The target is 8-oxo-dGTP diphosphatase from bacterial candidate phyla.

Its sequence, possibly a single domain: MSDQIDISKLHSVIVNAVVEKDGKILISQRSFDEGHEGGKWTIPGGKIDKTERNIFNIVEKTCAREVDEKTGIKIKEDVQLITNNTFIRSNGQHVIALICLCHWESGEALTLKDTIGVK

The starting nanobody, numbered sequentially along its chain: QVQLVESGGGLVQPGGSLRLSCAASGFTISNAAMGWYRQAPGKQRELVARFNPFFGIYYADSVKGRFTISGDNAKNTVYLQMNSLKPEDTAVYYCNALNIFGPYLSDVEDYWGQGTQVTVSS

Structure prediction before any mutation:
């Protein structure tokens, strides 16, 4: 009996944080060192944080963490799910993306390890 | 190939009106955050108005109540109606598209038109 997990039957959940400031939208540039997709501009985002039990507001917390890690910007607590999308990665993994409206609170964009430009 | 082509600029007297047009090709405007920026000589480019399908419409404080952004999806064209023009509105106006809502996440592309001159003579 095979113990292998069929990745094509798994869903990954990610968030994308559309950070608004005065009509502008925060985008960041992927590192050129990332092989494929290096250098492309994207909306900050990443996998939902793994948690122990009994954590409320994981979507909001993940948005705040991803934006902070990639750009140095802090967002306000009011995060709103505005839409969702699905796609399939090249390895067959299904992805559900939660696209959230976020609002800038403080900070200026920085170049961080997996991010080489911000706008 | 994405193109943004602005038109409708010109010379106008204070208090006058102009309507700028931005004809888009190579993408559908309903899938993008469309905006108008302006840049006066010696100044930084500033966002004047932006339509975002999720967030609605933004206007800079300096133009609220005087300028209106609108779109015509059938013509794939965005407009900026500029009323009650002032000498400080003199600038090159640029159409901008931020294409963030395609069929896949995040291959965000930022497109600019060539600009159209608006001059408000005092």
């Amino acid at each position: 009996m095979s113990d292998q997990i069929d990745i094509s039957k798994l869903h990954s959940v990610i968030v994308n944080a559309v950070v608004e400031k005065d009509g502008k939208i925060l985008i960041s540039q992927r590192s050129f060192d990332e092989g494929h997709e290096g250098g492309k501009w994207t909306i900050p985002g990443g996998k939902i944080d793994k948690t122990e039990r009994n954590i409320f507001n994981i979507v909001e917390k993940t948005c705040a963490r991803e934006v902070d890690e990639k750009t140095g910007i802090k967002i306000k607590e009011d995060v709103q799910l505005i839409t969702n999308n699905t796609f399939i990665r090249s390895n067959g993994q299904h992805v559900i993306a939660l696209i959230c409206l976020c609002h800038w609170e403080s900070g200026e964009a920085l170049t961080l390890k997996d991010t080489i430009g911000v706008k | 190939q994405v193109q943004l082509v602005e038109s409708g600029g010109g010379l106008v007297q204070p208090g006058g009106s102009l309507r700028l047009s931005c004809a888009a090709s190579g993408f559908t405007i309903s899938n993008a955050a469309m905006g108008w920026y302006r840049q006066a000589p010696g100044k930084q480019r500033e966002l004047v108005a932006r339509f975002n399908p999720f967030f609605g419409i933004y206007y800079a404080d300096s133009v609220k109540g005087r300028f209106t952004i609108s779109g015509d999806n059938a013509k794939n064209t965005v407009y900026l109606q500029m009323n009650s023009l002032k000498p400080e509105d003199t600038a090159v106006y640029y159409c901008n598209a931020l294409n963030i809502f395609g069929p896949y996440l995040s291959d965000v592309e930022d497109y600019w038109g060539q600009g159209t001159q608006v001059t408000v003579s005092s």

Every structure and binding outcome here is a computed prediction, and none comes from an assay.

Here's what F54R does to the starting binder: it raises predicted affinity. Phe54, in the binder's CDR2 loop, rests against the target's Ile82 and Thr83, while arginine keeps only Thr83. That thinner contact doesn't explain the gain. We take this design as our template, the best so far and the base for further swaps.

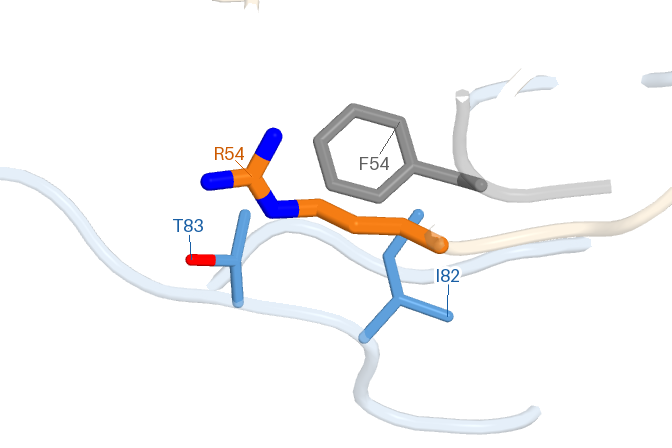
F54R beside target Ile82 and Thr83, with the old side chain gray, the new one orange and the target's residues blue. Each close-up shows one of several predicted models, with close polar atoms joined by dashes; the text goes by what most predictions agree on, which may be fewer bonds.

Against the target, R50H/L105I makes for a far worse predicted binder. In the template, Arg50 of CDR2 hydrogen-bonds to the backbone of target Gly23. Leu105 of CDR3 touches the target's Asn16 and Ile99 and makes a backbone hydrogen bond to Thr42. The variant can't be placed reliably, and either swap could be responsible.

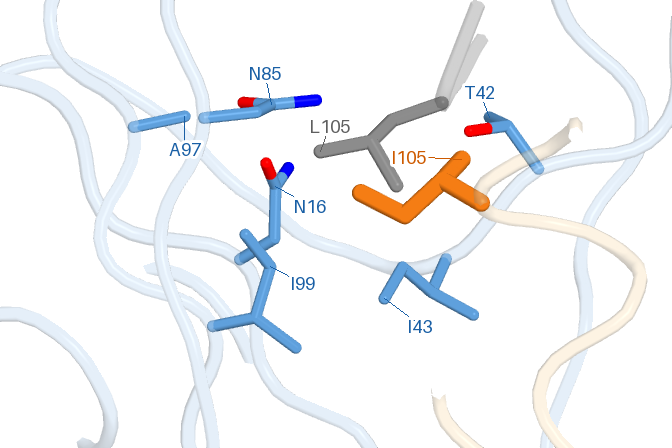
L105I among target Asn16, Thr42 and Ile99.

With Y104S, predicted affinity stays about where it was. Neither tyrosine nor serine at this CDR3 position holds a steady contact, so the ring seems dispensable here. Elsewhere, binder Arg54 leaves target Thr83, and binder Val108 leaves target Ile27. We keep the template.

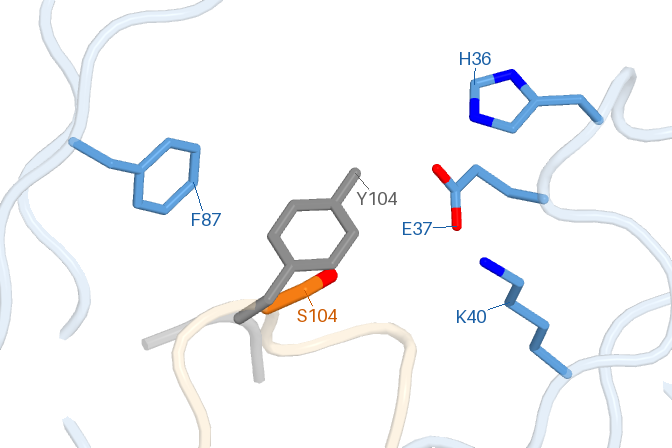
Y104S near target His36, Glu37 and Phe87.

With F55L/P103L/Y104N/L105F in place, modelled binding falls. The template's Phe55, in CDR2, lies on the target's hydrophobic Ile25 and Leu101. In CDR3, Pro103 grazes target Asn85, Tyr104 has no steady partner, and Leu105 sits against target Asn16 and Ile99. Reshaping the side chains at 55 and 105 may spoil the fit, but the variant's position is too uncertain to tell.

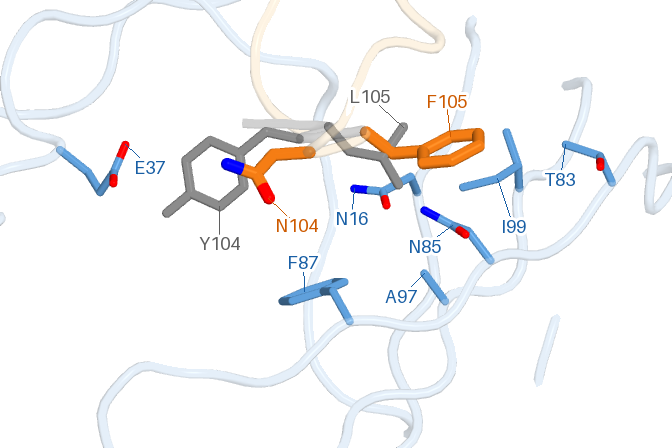
L105F and Y104N near target Asn16, Phe87 and Ile99.

Here's what R50F does: it sharply lowers predicted affinity, and no dependable pose remains. This time position 50 changes alone. A phenyl ring can't donate the hydrogen bond that arginine offers to target Gly23, which suggests that this bond helps anchor the binder.

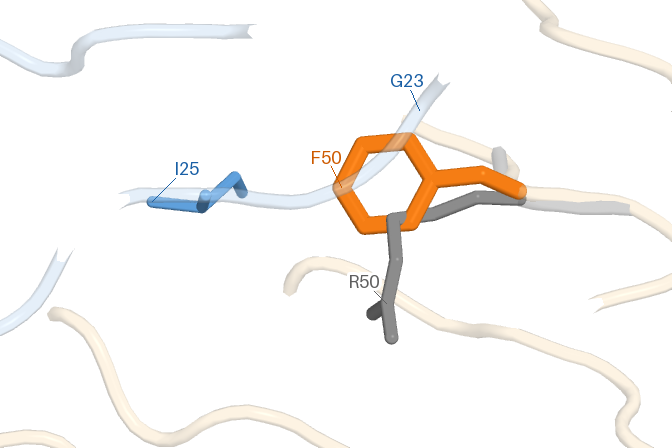
R50F laid onto the template's pose, beside target Gly23 and Ile25.

Against the target, A33I/I100L/P103V/Y104T makes for an essentially unchanged binder in the predictions. In CDR1, Ile33 settles against target Ile25, which alanine only brushed, but binder Phe55 loses that same partner. In CDR3, Leu100 meets target Val18 as isoleucine did, Val103 gains a backbone hydrogen bond to target Asn85, and Thr104 skims target Phe87. Binder Tyr58 also bonds to the backbone of target Asp22. Gains and losses may cancel, and the template stays.

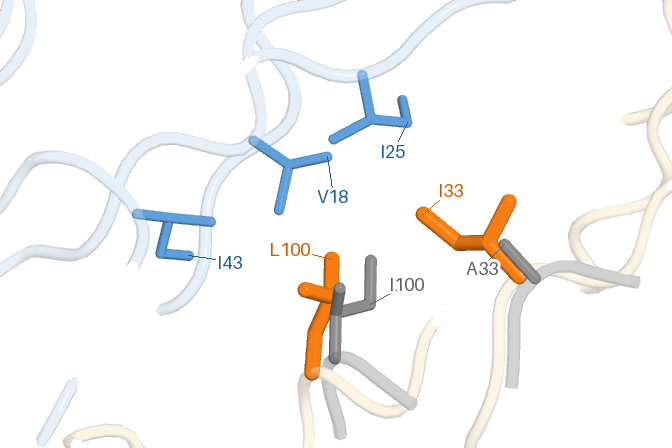
I100L and A33I near target Val18, Ile25 and Ile43.

With P53N/S106G, predicted affinity rises. Position 53, in CDR2, has no steady contact before or after. In CDR3, Ser106 hydrogen-bonds to target Glu37, whereas Gly106 pairs backbone to backbone with target Ile43, and binder Leu105 gives up its bond to target Thr42. Glycine's flexibility may let the loop lie closer to the target, though neither swap is tested alone. Both enter the template.

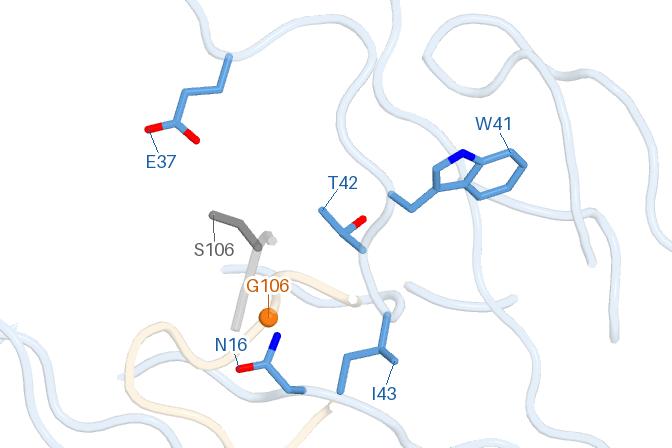
S106G near target Glu37, Thr42 and Ile43.

With P103L/D110S in place, computed binding falls steeply, leaving no trustworthy pose. Pro103 hardly reaches target Asn85, but Asp110, also in CDR3, forms a salt bridge with target Lys119. Neutral serine can't supply that charge pairing. Losing proline's rigidity could matter too.

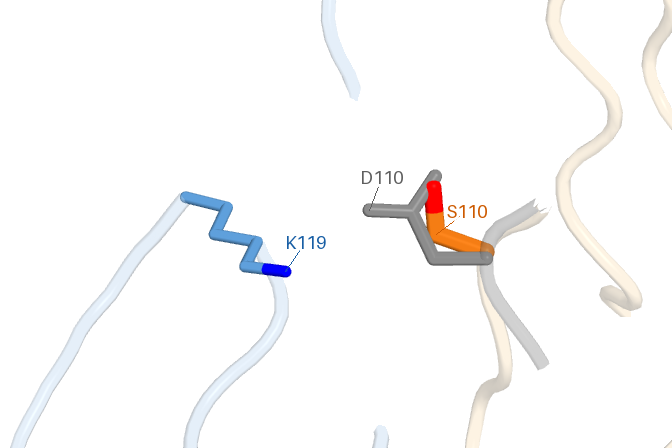
D110S laid onto the template's pose, opposite target Lys119.

Here's what R50D/P103L/D107P/D110T does: it greatly lowers predicted affinity. Proline removes the binder's Asp107 from beside the like-charged target Glu37, which sounds helpful. But the design also gives up Arg50's bond to target Gly23, Asp110's bridge to target Lys119 and Pro103's faint touch on target Asn85. With no reliable placement, we can't divide the blame.

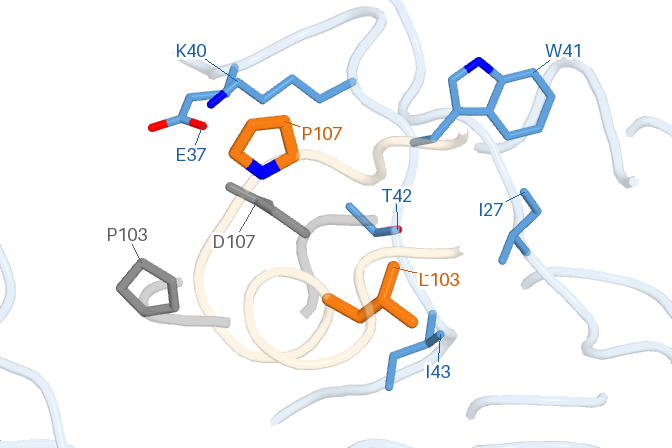
D107P and P103L laid onto the template's pose, with target Glu37, Trp41 and Ile43.

Against the target, F55D makes for a much poorer predicted binder, with no convincing pose. Phe55 covers the target's Ile25 and Leu101. Aspartate probably suffers twice here, losing the ring's hydrophobic surface and bringing a charge to a greasy patch.

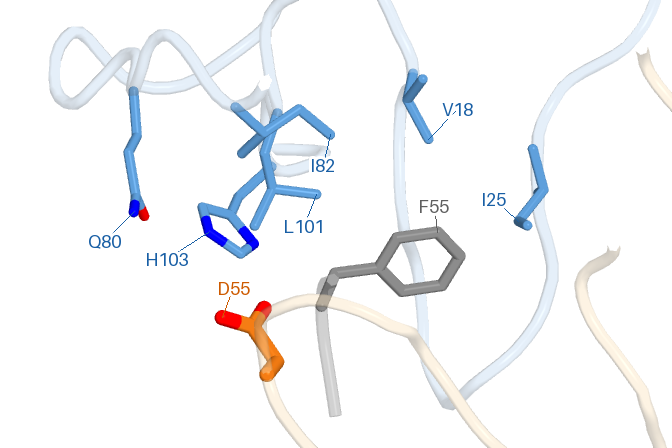
F55D laid onto the template's pose, near target Val18, Ile25 and Leu101.

With A33I/G56I/I100L/L105P, predicted affinity goes up, and the binder shifts on the target. Ile33 now reaches target Val18, which Leu100 touches as Ile100 did. Position 56, in CDR2, still has no steady partner. Pro105 lies against target Phe87, where leucine met Asn85 and Ile99.

Binder Arg50 adds contact with target Ile25 and a hydrogen bond to the backbone of Lys119, and binder Asn52 picks up target Ile82. Meanwhile the binder's Leu47, Arg54 and Phe55 let go of the target's Lys24, Thr83 and Ile25, respectively. A33I and I100L appeared earlier without a gain, so the other swaps or the combination may be what counts. All four join the template.

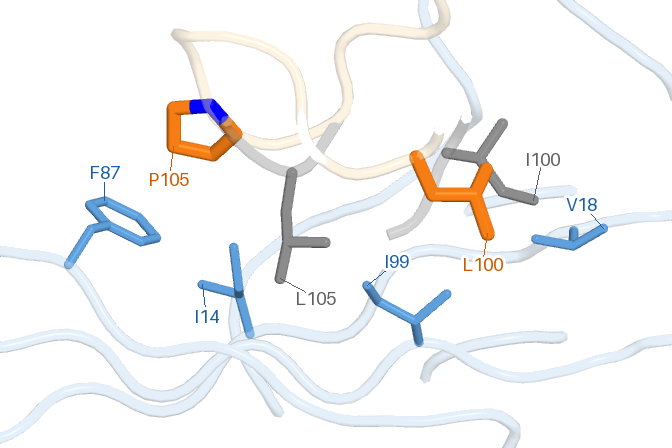
L105P and I100L near target Val18, Phe87 and Ile99, with the old binder laid onto the new pose.

With R50L/L100I in place, modelled binding drops a long way. Leu50 holds no steady contact, forfeiting arginine's bonds to target Gly23 and Lys119 and its contact with Ile25. Ile100 meets target Ile99 instead of Val18. New backbone bonds from the binder's Leu47 and Asn52 don't compensate. Since earlier templates tolerate Ile100, the missing arginine is the likelier cause.

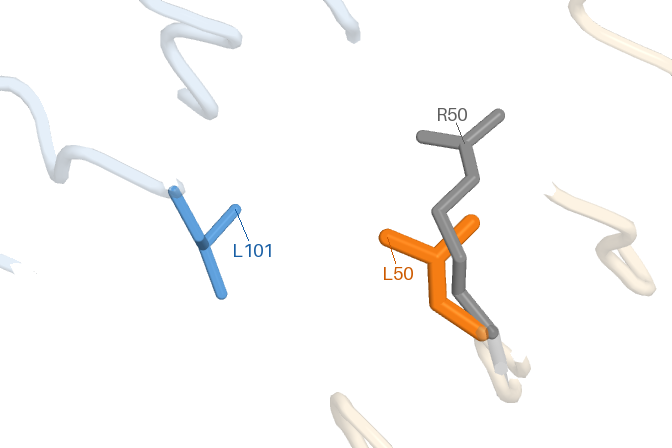
R50L near target Leu101, with the old binder laid onto the new pose.

Here's what I33L/R54K/Y58Q/L98Y does: it cuts predicted affinity heavily. Leu33 keeps target Val18 and adds Ile82, and Tyr98, in CDR3, keeps leucine's contact with target Ile25. But Lys54 loses arginine's hold on target Ile82 and the backbone of Leu81. Gln58, in CDR2, trades tyrosine's packing against target Asp22 and Gly23 for a hydrogen bond to Glu20. Binder Arg50 also loses its bond to target Lys119. These losses may outweigh the new contacts, but no swap is isolated.

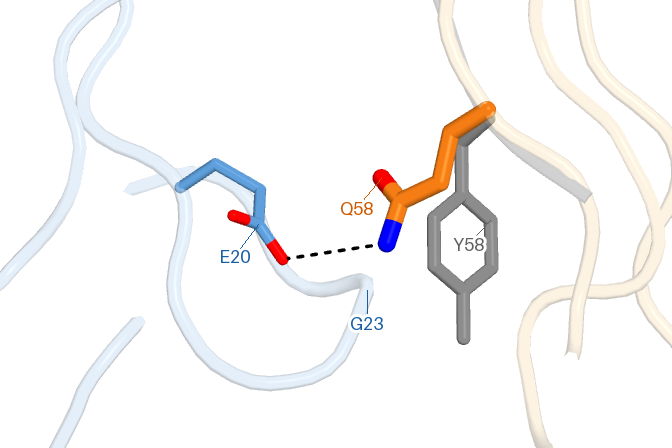
Y58Q near target Glu20 and Gly23, with the old binder laid onto the new pose.

Against the target, N52Q/R54Y makes for a binder predicted to be much the same. Gln52, in CDR2, touches target Ile82 as asparagine does, while Tyr54 drops arginine's contacts with target Leu81 and Ile82. Binder Phe55 gains target Leu101, and binder Leu100 loses target Val18. Arg54's contacts therefore look expendable in this pose. The template stands.

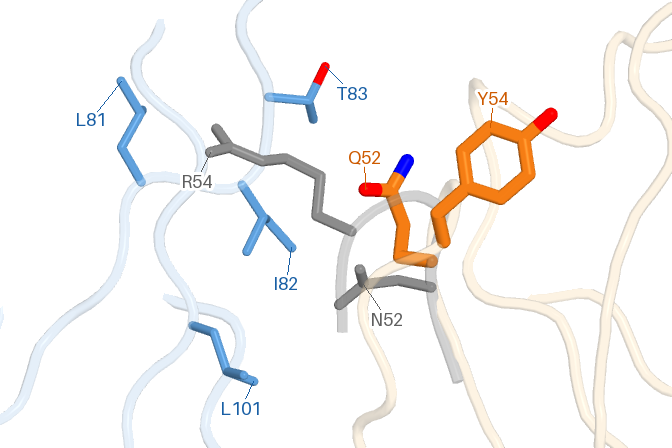
N52Q and R54Y near target Leu81, Ile82 and Leu101.

With N52Y/D110E, predicted affinity climbs. Where Asn52 touches only Ile82, tyrosine spans the target's Val18, Ile82 and Ile99, a hydrophobic cluster suited to a broad ring. Glu110 preserves the salt bridge to target Lys119, and its longer side chain also packs against that lysine. Binder Arg54 releases target Leu81 and Ile82, and binder Leu100 moves from target Val18 to Ile43. Either swap could supply the gain, and we keep both.

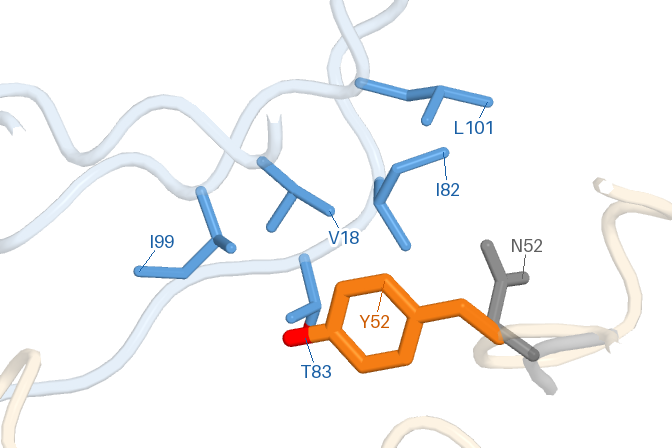
N52Y among target Val18, Ile82 and Ile99.

That gives us the best design overall, carrying A33I/N52Y/P53N/F54R/G56I/I100L/L105P/S106G/D110E. It is predicted to bind far better than the starting nanobody, with a confidently modelled interface.

Its sequence: QVQLVESGGGLVQPGGSLRLSCAASGFTISNAIMGWYRQAPGKQRELVARFYNRFIIYYADSVKGRFTISGDNAKNTVYLQMNSLKPEDTAVYYCNALNLFGPYPGDVEEYWGQGTQVTVSS

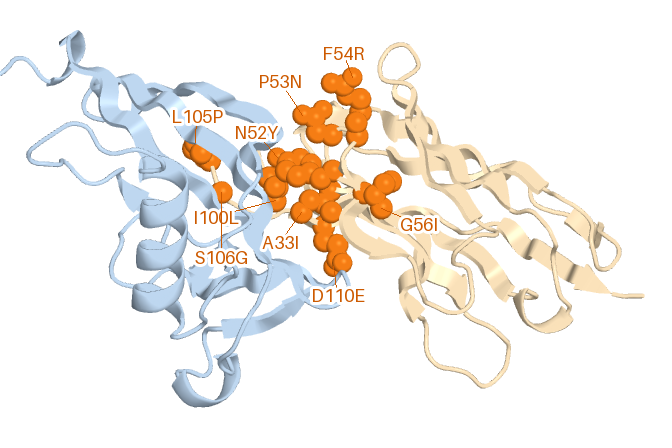
The final complex, with the target pale blue, the binder pale orange and side chains that differ from the start as orange spheres.

So what does this target want? The predictions favor hydrophobic cover for its strands: the binder's Ile33, Tyr52, Phe55 and Leu98 across the target's Val18, Ile25, Ile82 and Ile99, with binder Leu100 on target Ile43 and binder Pro105 on target Phe87. They favor polar anchors too: arginine at binder position 50 for the backbones of target Gly23 and Lys119, and an acid at 110 for the Lys119 side chain. The best model also lays binder Tyr58 over target Asp22 and Gly23, and pairs the backbones of binder Gly106 and Val108 with target Ile43 and Trp41.

Binder positions 54 and 104 look more forgiving. Above all, the predictions argue against replacing Arg50 or putting aspartate at 55, and, less certainly because other swaps came along, against removing the negative charge at 110.